Biochemist: The target is 8-oxo-dGTP diphosphatase from Alteromonadales, possibly just one domain of it: MTVKIIHVAVGVVINEMGQVLIAKRAHNQHQGGLWEFPGGKVEPGEPVFDALVREFAEEVDLRILNAVPLQQIKHDYGDKHVFLDVWLSRQPSASSNSLCVAYEGKARGKENQKIAWVNINDLDNYAFPEANGEIIERIKKLDI

The starting minibinder is: NEEEEEESGELSEERLREILIELIRLAIEAKVDVGEVIWIFERLVAEGYYKQIRFLLRLMRWEARKERRREEEEEEEQ

Structure prediction before any mutation:
């Protein structure tokens, strides 16, 4: 049995207000509304950070300038293994004198997604795939 | 100019050791898991993400300052 390993870049983007960006793809809107963190497959030979930048520009019109690793999650889906490579791009508050720009732009769904900025304490009000549960738990540990 | 060049530029082993030591100190001050910060740093070094190493340092400085403000506010409320 041949098992495929799929490397997926996932972005946890947090704005100056401490809110997390989530999106709902058009096909998920018909199934009772599963949300997700933007991202996508890392292409062969592509650095994972470049994949993150590309996917955010394509999906939500954001330019990720800086991010750091947050979490690595491996899930077994039978004939494939999905490696979720989660990165954090957190915009510090605007009152900081040493500006640390994490991203630029105004998020919008470029592929007919719904976009939401949600408070971390409200994430439990949104339905996510089970695979993202560990990501949500990690986000809750961030000091916002 | 120097900050722009350092943002993408390679970091010497000596500078990397200095950054790691500071990151550990900052993680303790910010009450962030030291092991997680070390894991992030080591991955960024191994993959050559020097811009992200500099970003991590700035982020941890911000986290430490934020924790200091919270402690000061708690003292004022007592």
């Amino acid at each position: 049995m041949t098992v495929k390993i799929i490397h997926v870049a996932v972005g946890v983007v947090i704005n100056e207000m401490g809110q997390v960006l989530i999106a709902k793809r058009a096909h998920n809107q018909h199934q009772g509304g599963l949300w997700e963190f933007p991202g996508g497959k890392v292409e062969p030979g592509e650095p994972v950070f470049d994949a993150l930048v590309r996917e955010f520009a394509e999906e939500v019109d954001l330019r990720i300038l800086n991010a750091v690793p947050l979490q690595q999650i491996k899930h077994d889906y039978g004939d494939k293994h999905v490696f979720l490579d989660v990165w954090l791009s957190r915009q510090p508050s605007a009152s900081s004198n040493s500006l640390c720009v994490a991203y630029e732009g105004k998020a919008r769904g470029k592929e007919n997604q719904k976009i939401a900025w949600v408070n971390i304490n409200d994430l439990d009000n949104y339905a996510f795939p089970e695979a993202n549960g560990e990501i949500i738990e990690r986000i809750k540990k961030l000091d916002i | 100019n120097e900050e722009e060049e350092e943002e993408s530029g390679e970091l010497s082993e000596e500078r990397l050791r200095e950054i790691l030591i500071e990151l550990i100190r900052l993680a303790i001050e910010a009450k962030v898991d030291v092991g997680e910060v070390i894991w992030i740093f080591e991955r960024l070094v191994a993959e050559g993400y020097y811009k992200q190493i500099r970003f991590l340092l700035r982020l941890m400085r911000w986290e430490a300052r934020k924790e200091r403000r919270r402690e000061e506010e708690e003292e004022e409320e007592q």

Structural biologist: Every structure and outcome here is a computer prediction of how the two proteins meet, not a measurement.

Biochemist: Binder L44, in helix 3, rests against target P69 and W87. Does L44Y reduce predicted affinity?

Structural biologist: Yes, it seems to drop sharply, and no reliable binding pose remains. Tyrosine is probably too bulky for the space leucine fills.

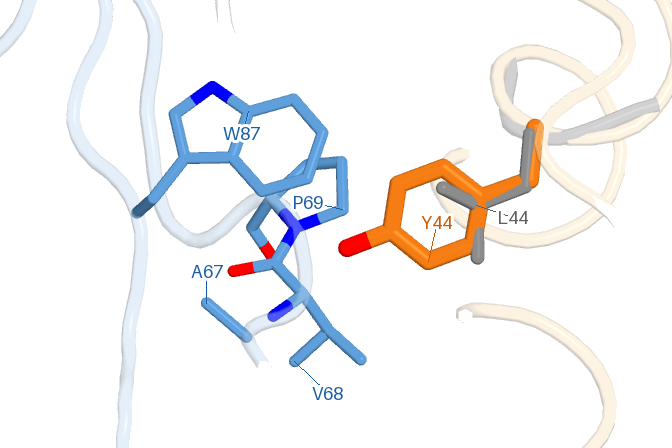
L44Y overlaid on the earlier pose near target P69 and W87, with the old side chain gray, the new one orange and target residues blue. Each close-up shows one of several predicted models, with close polar atoms joined by dashes; the text goes by what most predictions agree on, which may be fewer bonds.

Biochemist: Binder F55, in helix 4, contacts target N66, A67, V68, C100 and A102. Where does F55L land relative to the best design so far?

Structural biologist: Far below it in predicted binding, with no dependable placement. Leucine is hydrophobic too, but likely cannot cover this patch as a flat ring does.

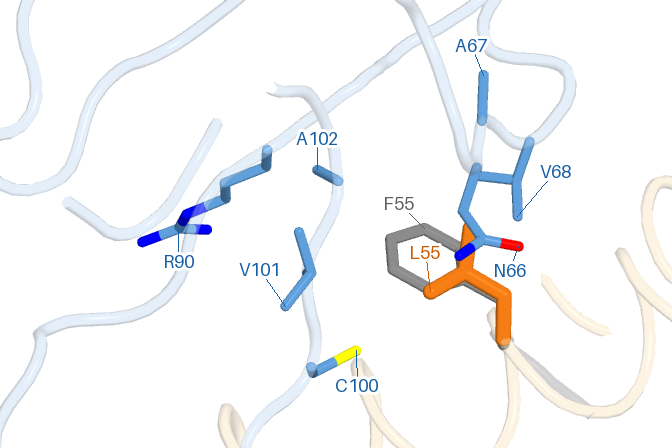
F55L overlaid on the earlier pose near target N66, V68 and C100.

Biochemist: Binder E7, in helix 1, has no steady contact. R43, in helix 3, touches target P69 and W87 and pairs with D85. Loop residue Y49 lies against target F49 and W87, hydrogen-bonding to the V48 and F49 backbone. Would E7K+R43E+Y49F disrupt binding?

Structural biologist: Yes, severely, in the prediction, which cannot place the binder with confidence. Glutamate could repel target D85, and phenylalanine lacks tyrosine's hydroxyl, but the effects cannot be separated.

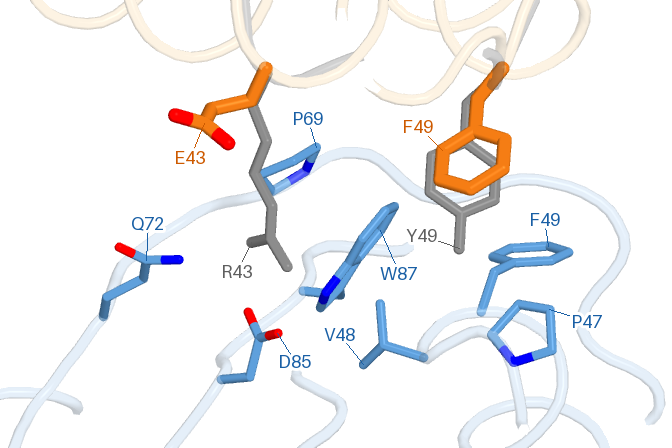
R43E and Y49F overlaid on the earlier pose near target F49, D85 and W87.

Biochemist: Binder K66, in helix 4, hydrogen-bonds to the backbone of target D143 and sits near the similarly charged R90. Does predicted binding rise after K66F?

Structural biologist: No, it falls steeply and the pose becomes uncertain. Losing the hydrogen bond may cost more than removing the repulsion gains.

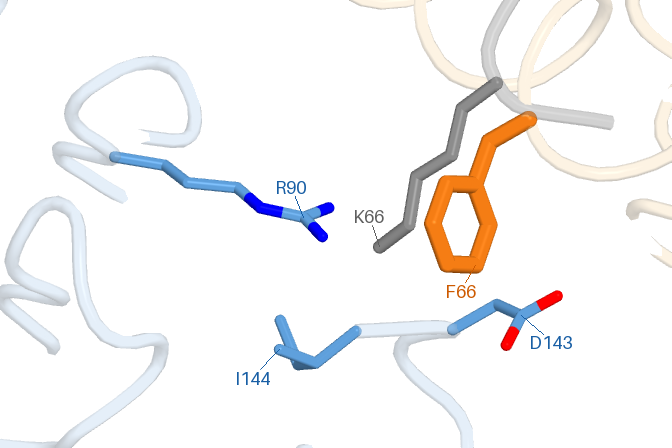
K66F beside target R90, D143 and I144.

Biochemist: Binder K51, also in helix 4, hydrogen-bonds to the backbone of target L65. What's the verdict on K51R?

Structural biologist: Favorable: stronger predicted binding. Arginine keeps that bond and adds one to target N66, probably because its guanidinium offers more donors. Binder W62 also gains contact with target S93. K51R is carried forward.

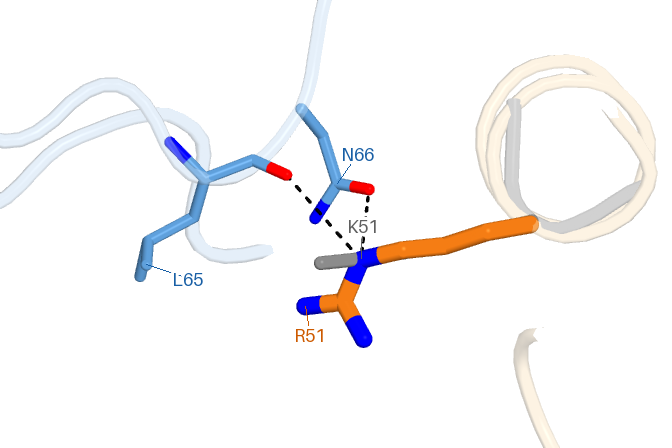
K51R beside target L65 and N66.

Biochemist: Binder W62, in helix 4, lies against target R90, P92, S93 and S96, hydrogen-bonding to S96. True or false: W62E would outperform the best design so far.

Structural biologist: False, they are predicted to roughly tie. Glutamate only grazes target P92, while binder V32 picks up target D143 and I144. The ring seems dispensable, perhaps because other contacts compensate. W62 stays.

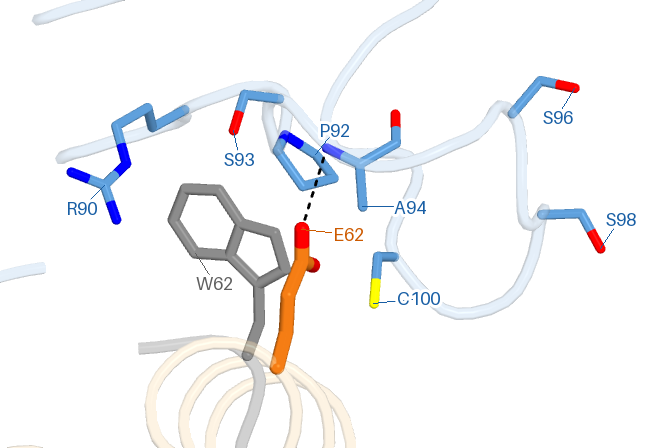
W62E beside target R90, P92, S93 and S96.

Biochemist: Binder Y49 contacts target V48, F49 and W87, R51 bonds to L65 and N66, and F55 covers the patch around V68. Does Y49F+R51Q+F55H reduce predicted affinity?

Structural biologist: Yes, greatly, leaving no trustworthy pose. A smaller, more polar ring at 55 is a plausible cause, though either other replacement could weaken hydrogen bonding.

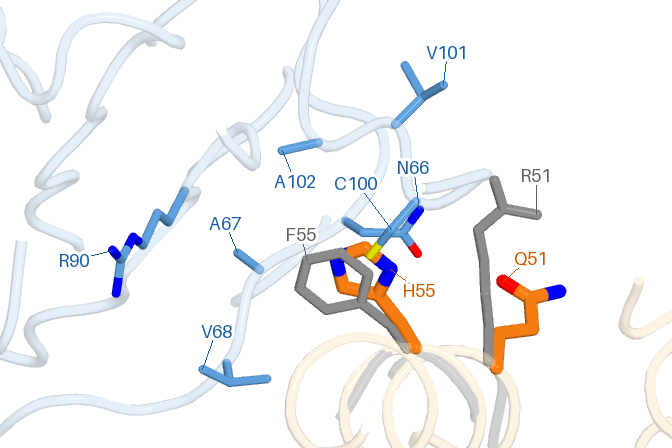
F55H and R51Q overlaid on the earlier pose near target N66, V68 and C100.

Biochemist: Binder E63, in helix 4, forms a salt bridge with target R90 but lies near the acidic D143. Where does E63D land?

Structural biologist: Above the best design so far in predicted binding. The shorter aspartate keeps the bridge without approaching D143, which likely eases repulsion. Binder L59 gains target R90 and P92, while binder W62 and K66 part from R90, and K66 switches its backbone bond to target I144. E63D is kept.

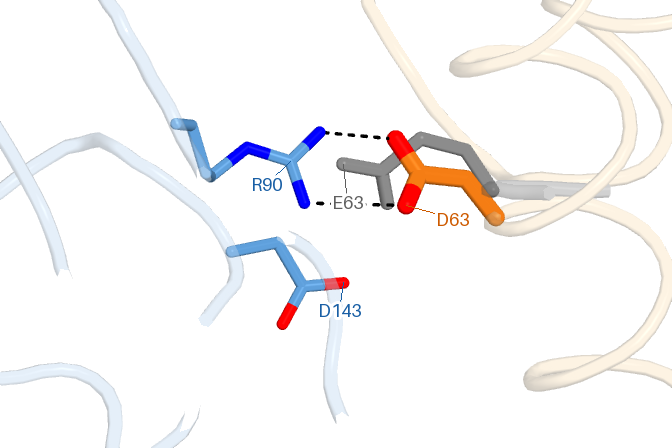
E63D beside target R90 and D143.

Biochemist: Binder E47, in helix 3, just brushes target V48. Would E47W disrupt binding?

Structural biologist: Yes, predicted binding suffers badly. Tryptophan finds no steady contact, binder R43 loses target W87, and binder Y49 loses its bond to the target F49 backbone. The large ring may unsettle its neighbors.

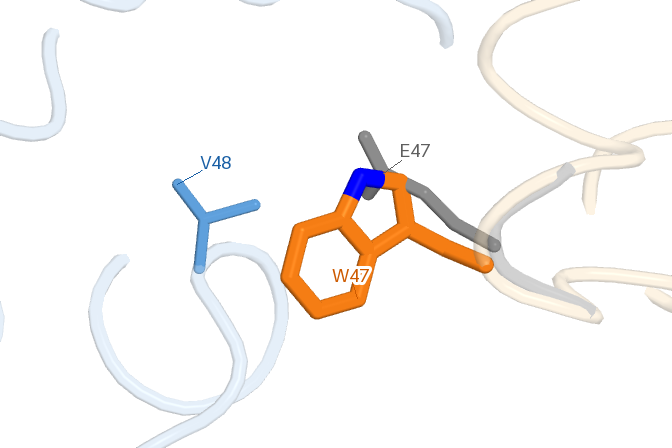
E47W beside target V48.

Biochemist: Binder Y49 sits on target F49 and W87, F55 on the V68 patch, and L59, in helix 4, on R90 and P92. Does predicted binding rise after Y49L+F55R+L59K?

Structural biologist: No, it plunges, and no convincing pose emerges. Two positive charges replace hydrophobic contacts near target R90, a likely mismatch, although no replacement is isolated.

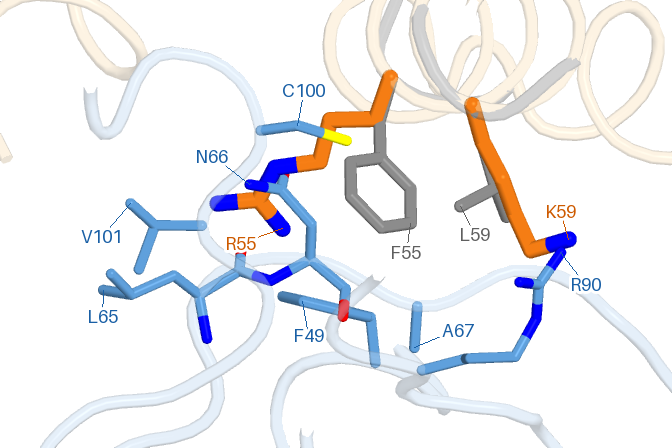
F55R and L59K overlaid on the earlier pose near target N66, R90 and C100.

Biochemist: With binder L59 against target R90 and P92, what's the verdict on L59W?

Structural biologist: Unfavorable: weaker predicted binding. Tryptophan touches target R90 and I144, but binder D63 loses its salt bridge, K66 its backbone bond and F55 its contact with target V68. The extra bulk probably shifts helix 4.

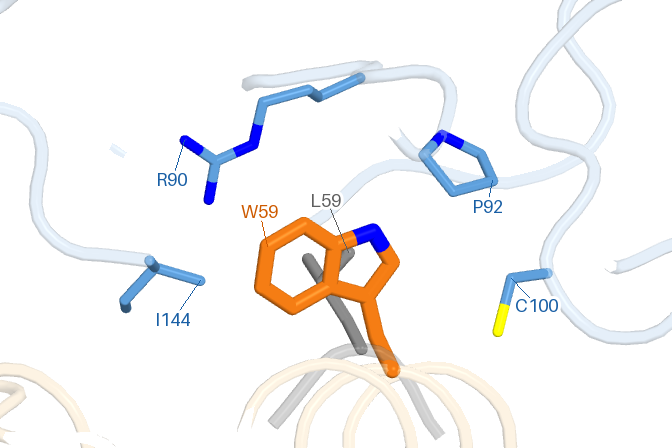
L59W beside target R90, P92 and I144.

Biochemist: Binder A30, in helix 2, has no steady contact. R43 touches target P69, W87 and D85, and R51 bonds to L65 and N66. True or false: A30Y+R43S+R51E would outperform the best design so far.

Structural biologist: False, it is predicted to do far worse. Binder Y30 finds no steady partner, S43 only skims target P69, and E51 hardly reaches N66. Binder Y49, Q52 and K66 lose contacts too. Removing both arginines' polar links probably matters, but their shares are unknown.

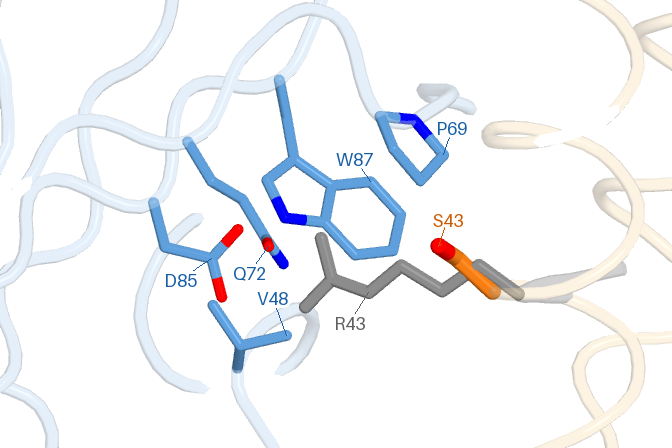
R43S beside target P69, D85 and W87.

Biochemist: Binder I40, in helix 3, touches target P69, E47 brushes V48, and Y49 contacts F49 and W87, with a bond to the F49 backbone. Does I40A+E47M+Y49L reduce predicted affinity?

Structural biologist: No, it seems to increase. Binder A40 still touches target P69, M47 settles against V48 and W87, and L49 keeps F49 and W87 without the hydrogen bond. Binder Q52 gains a bond to the target L65 backbone, while R43 leaves W87. Flexible methionine may suit this hydrophobic surface, but credit belongs to the set, and all three are kept.

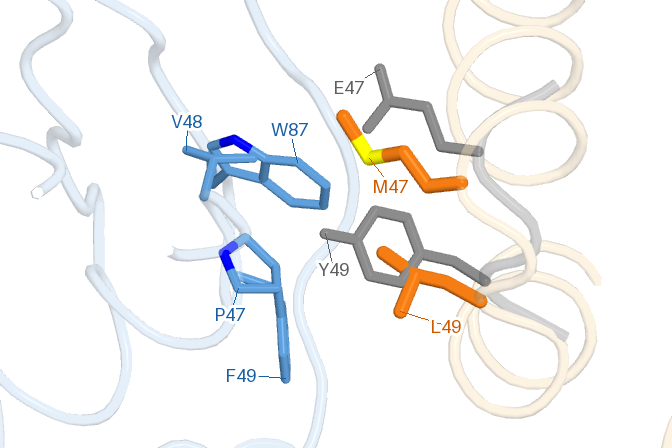
Y49L and E47M beside target V48, F49 and W87.

Biochemist: Binder A40 touches target P69, L44 touches P69 and W87, and R58, in helix 4, touches L99. Where does A40L+L44K+R58I land?

Structural biologist: Far below the best design so far, with predictions giving no credible pose. Burying lysine's charge against proline and tryptophan is one possible cause among three replacements.

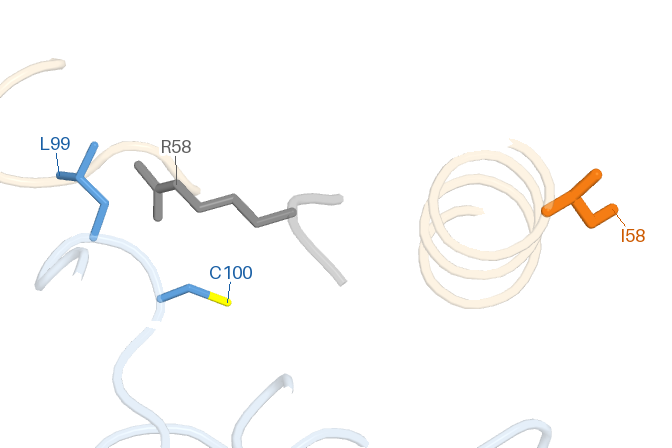
R58I overlaid on the earlier pose near target L99 and C100.

Biochemist: Binder E3, in helix 1, grazes target L99. Would E3D disrupt binding?

Structural biologist: No, predicted binding looks undisturbed. Aspartate makes no steady contact, suggesting that the original touch contributes little. E3 stays.

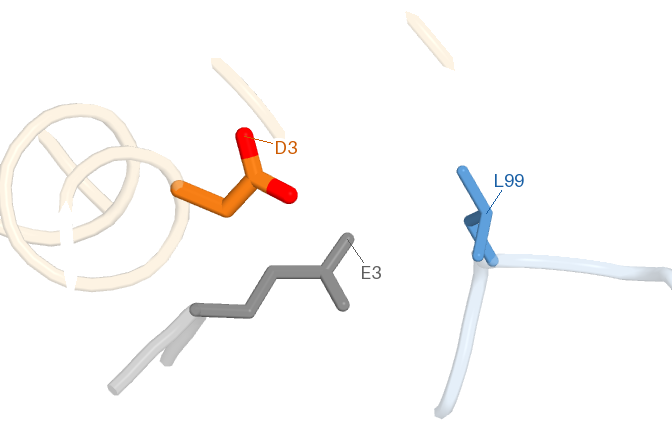
E3D near target L99.

Biochemist: Binder W62 now rests on target P92 and S93. Does predicted binding rise after W62Y?

Structural biologist: No, it stays about flat. Tyrosine keeps target P92 and hydrogen-bonds to S93. Since glutamate also ties here, the position appears tolerant. W62 remains.

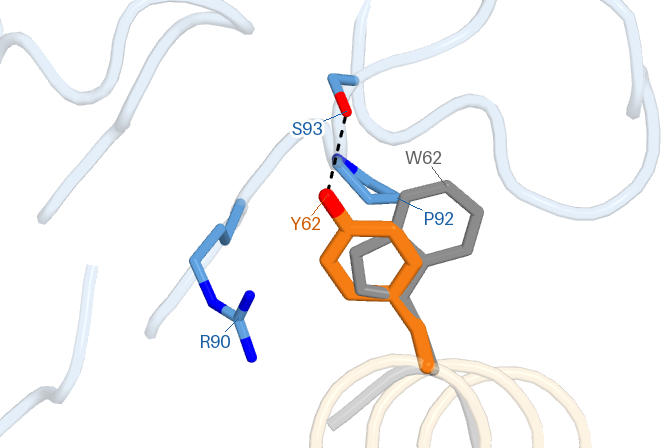
W62Y beside target R90, P92 and S93.

Biochemist: Binder E3 and R58 lie by target L99, and M47 against V48 and W87. What's the verdict on E3R+M47K+R58N?

Structural biologist: Indifferent: no real predicted change, so none is kept. Binder R3 has no steady contact, N58 touches target C100, and K47 retains V48 and W87, its long carbon chain perhaps standing in for methionine. Binder L44 gains target V68, while R43 loses its bridge to D85.

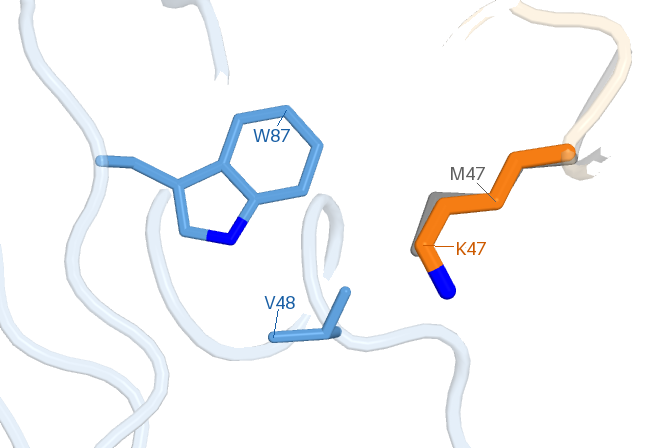
M47K beside target V48 and W87.

Biochemist: Binder R43 touches target P69 and pairs with D85, L44 contacts P69 and W87, and R70, in helix 4, pairs with D143. True or false: R43I+L44F+R70K would outperform the best design so far.

Structural biologist: False, it is predicted to fall far short, without a reliable pose. A ring at 44 may crowd the site, as suspected for tyrosine, and isoleucine cannot form a salt bridge. The causes remain entangled.

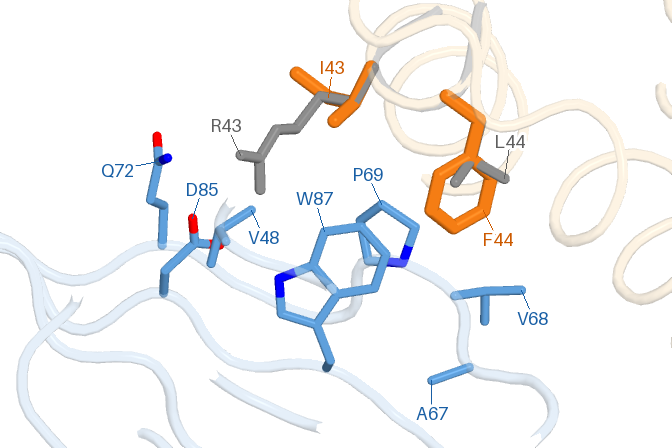
R43I and L44F overlaid on the earlier pose near target P69, D85 and W87.

Biochemist: Binder A40 sits against target P69. Does A40E reduce predicted affinity?

Structural biologist: Yes, drastically, and the binder's placement becomes uncertain. Both isoleucine and alanine can sit here, so burying a charge is a likelier problem than size alone.

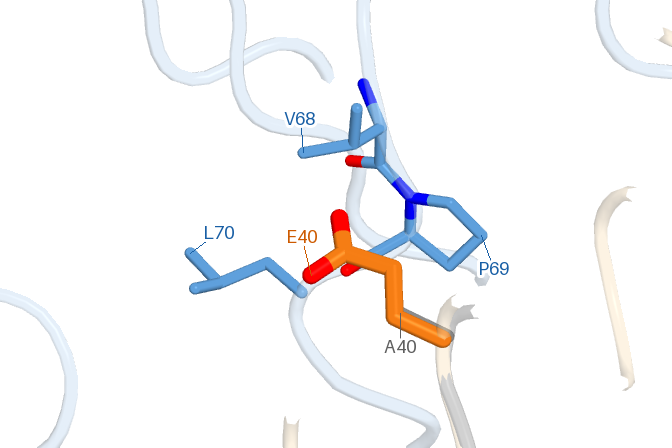
A40E overlaid on the earlier pose near target V68, P69 and L70.

Biochemist: Which design comes out best overall?

Structural biologist: The one carrying I40A+E47M+Y49L+K51R+E63D, which has a confidently modelled interface and is predicted to bind far better than the start: NEEEEEESGELSEERLREILIELIRLAIEAKVDVGEVIWAFERLVAMGLYRQIRFLLRLMRWDARKERRREEEEEEEQ

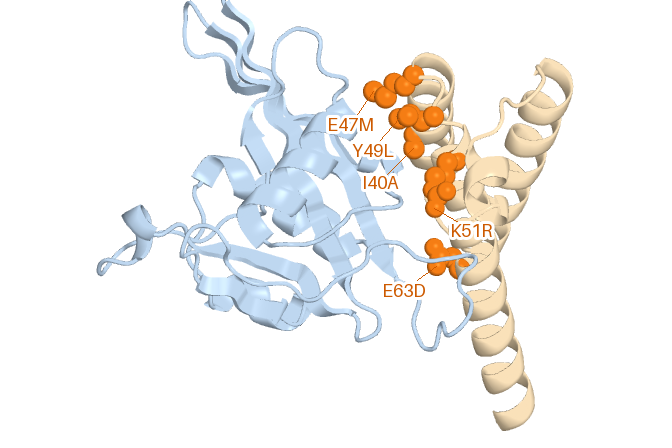
The final complex, with the target pale blue, the binder pale orange and side chains that differ from the start as orange spheres.

Biochemist: What does this target want from a binder?

Structural biologist: The predictions favor closely fitted hydrophobic contacts from helices 3 and 4 and the loop between them. That means leucine at binder 44 against target P69 and W87, phenylalanine at 55 over N66, C100 and A102, and leucine at 59 by P92. Alanine at 40, methionine at 47 and leucine at 49 are favored as a set. Binder W39 lies along target P69 to Q72, though no variant tests it.

Around that core, the predictions favor arginine at binder 51 for hydrogen bonding to target N66, aspartate at 63 facing R90, and lysine at 66 reaching the target's C-terminal backbone. Binder E36, R43 and R70 form salt bridges with target R138, D85 and D143 respectively, but their individual worth is unresolved. Binder positions 3 and 62 appear forgiving.

The predictions argue against large rings at binder 44, 47, 59 and 66, glutamate at 40, and giving up the phenylalanine at 55.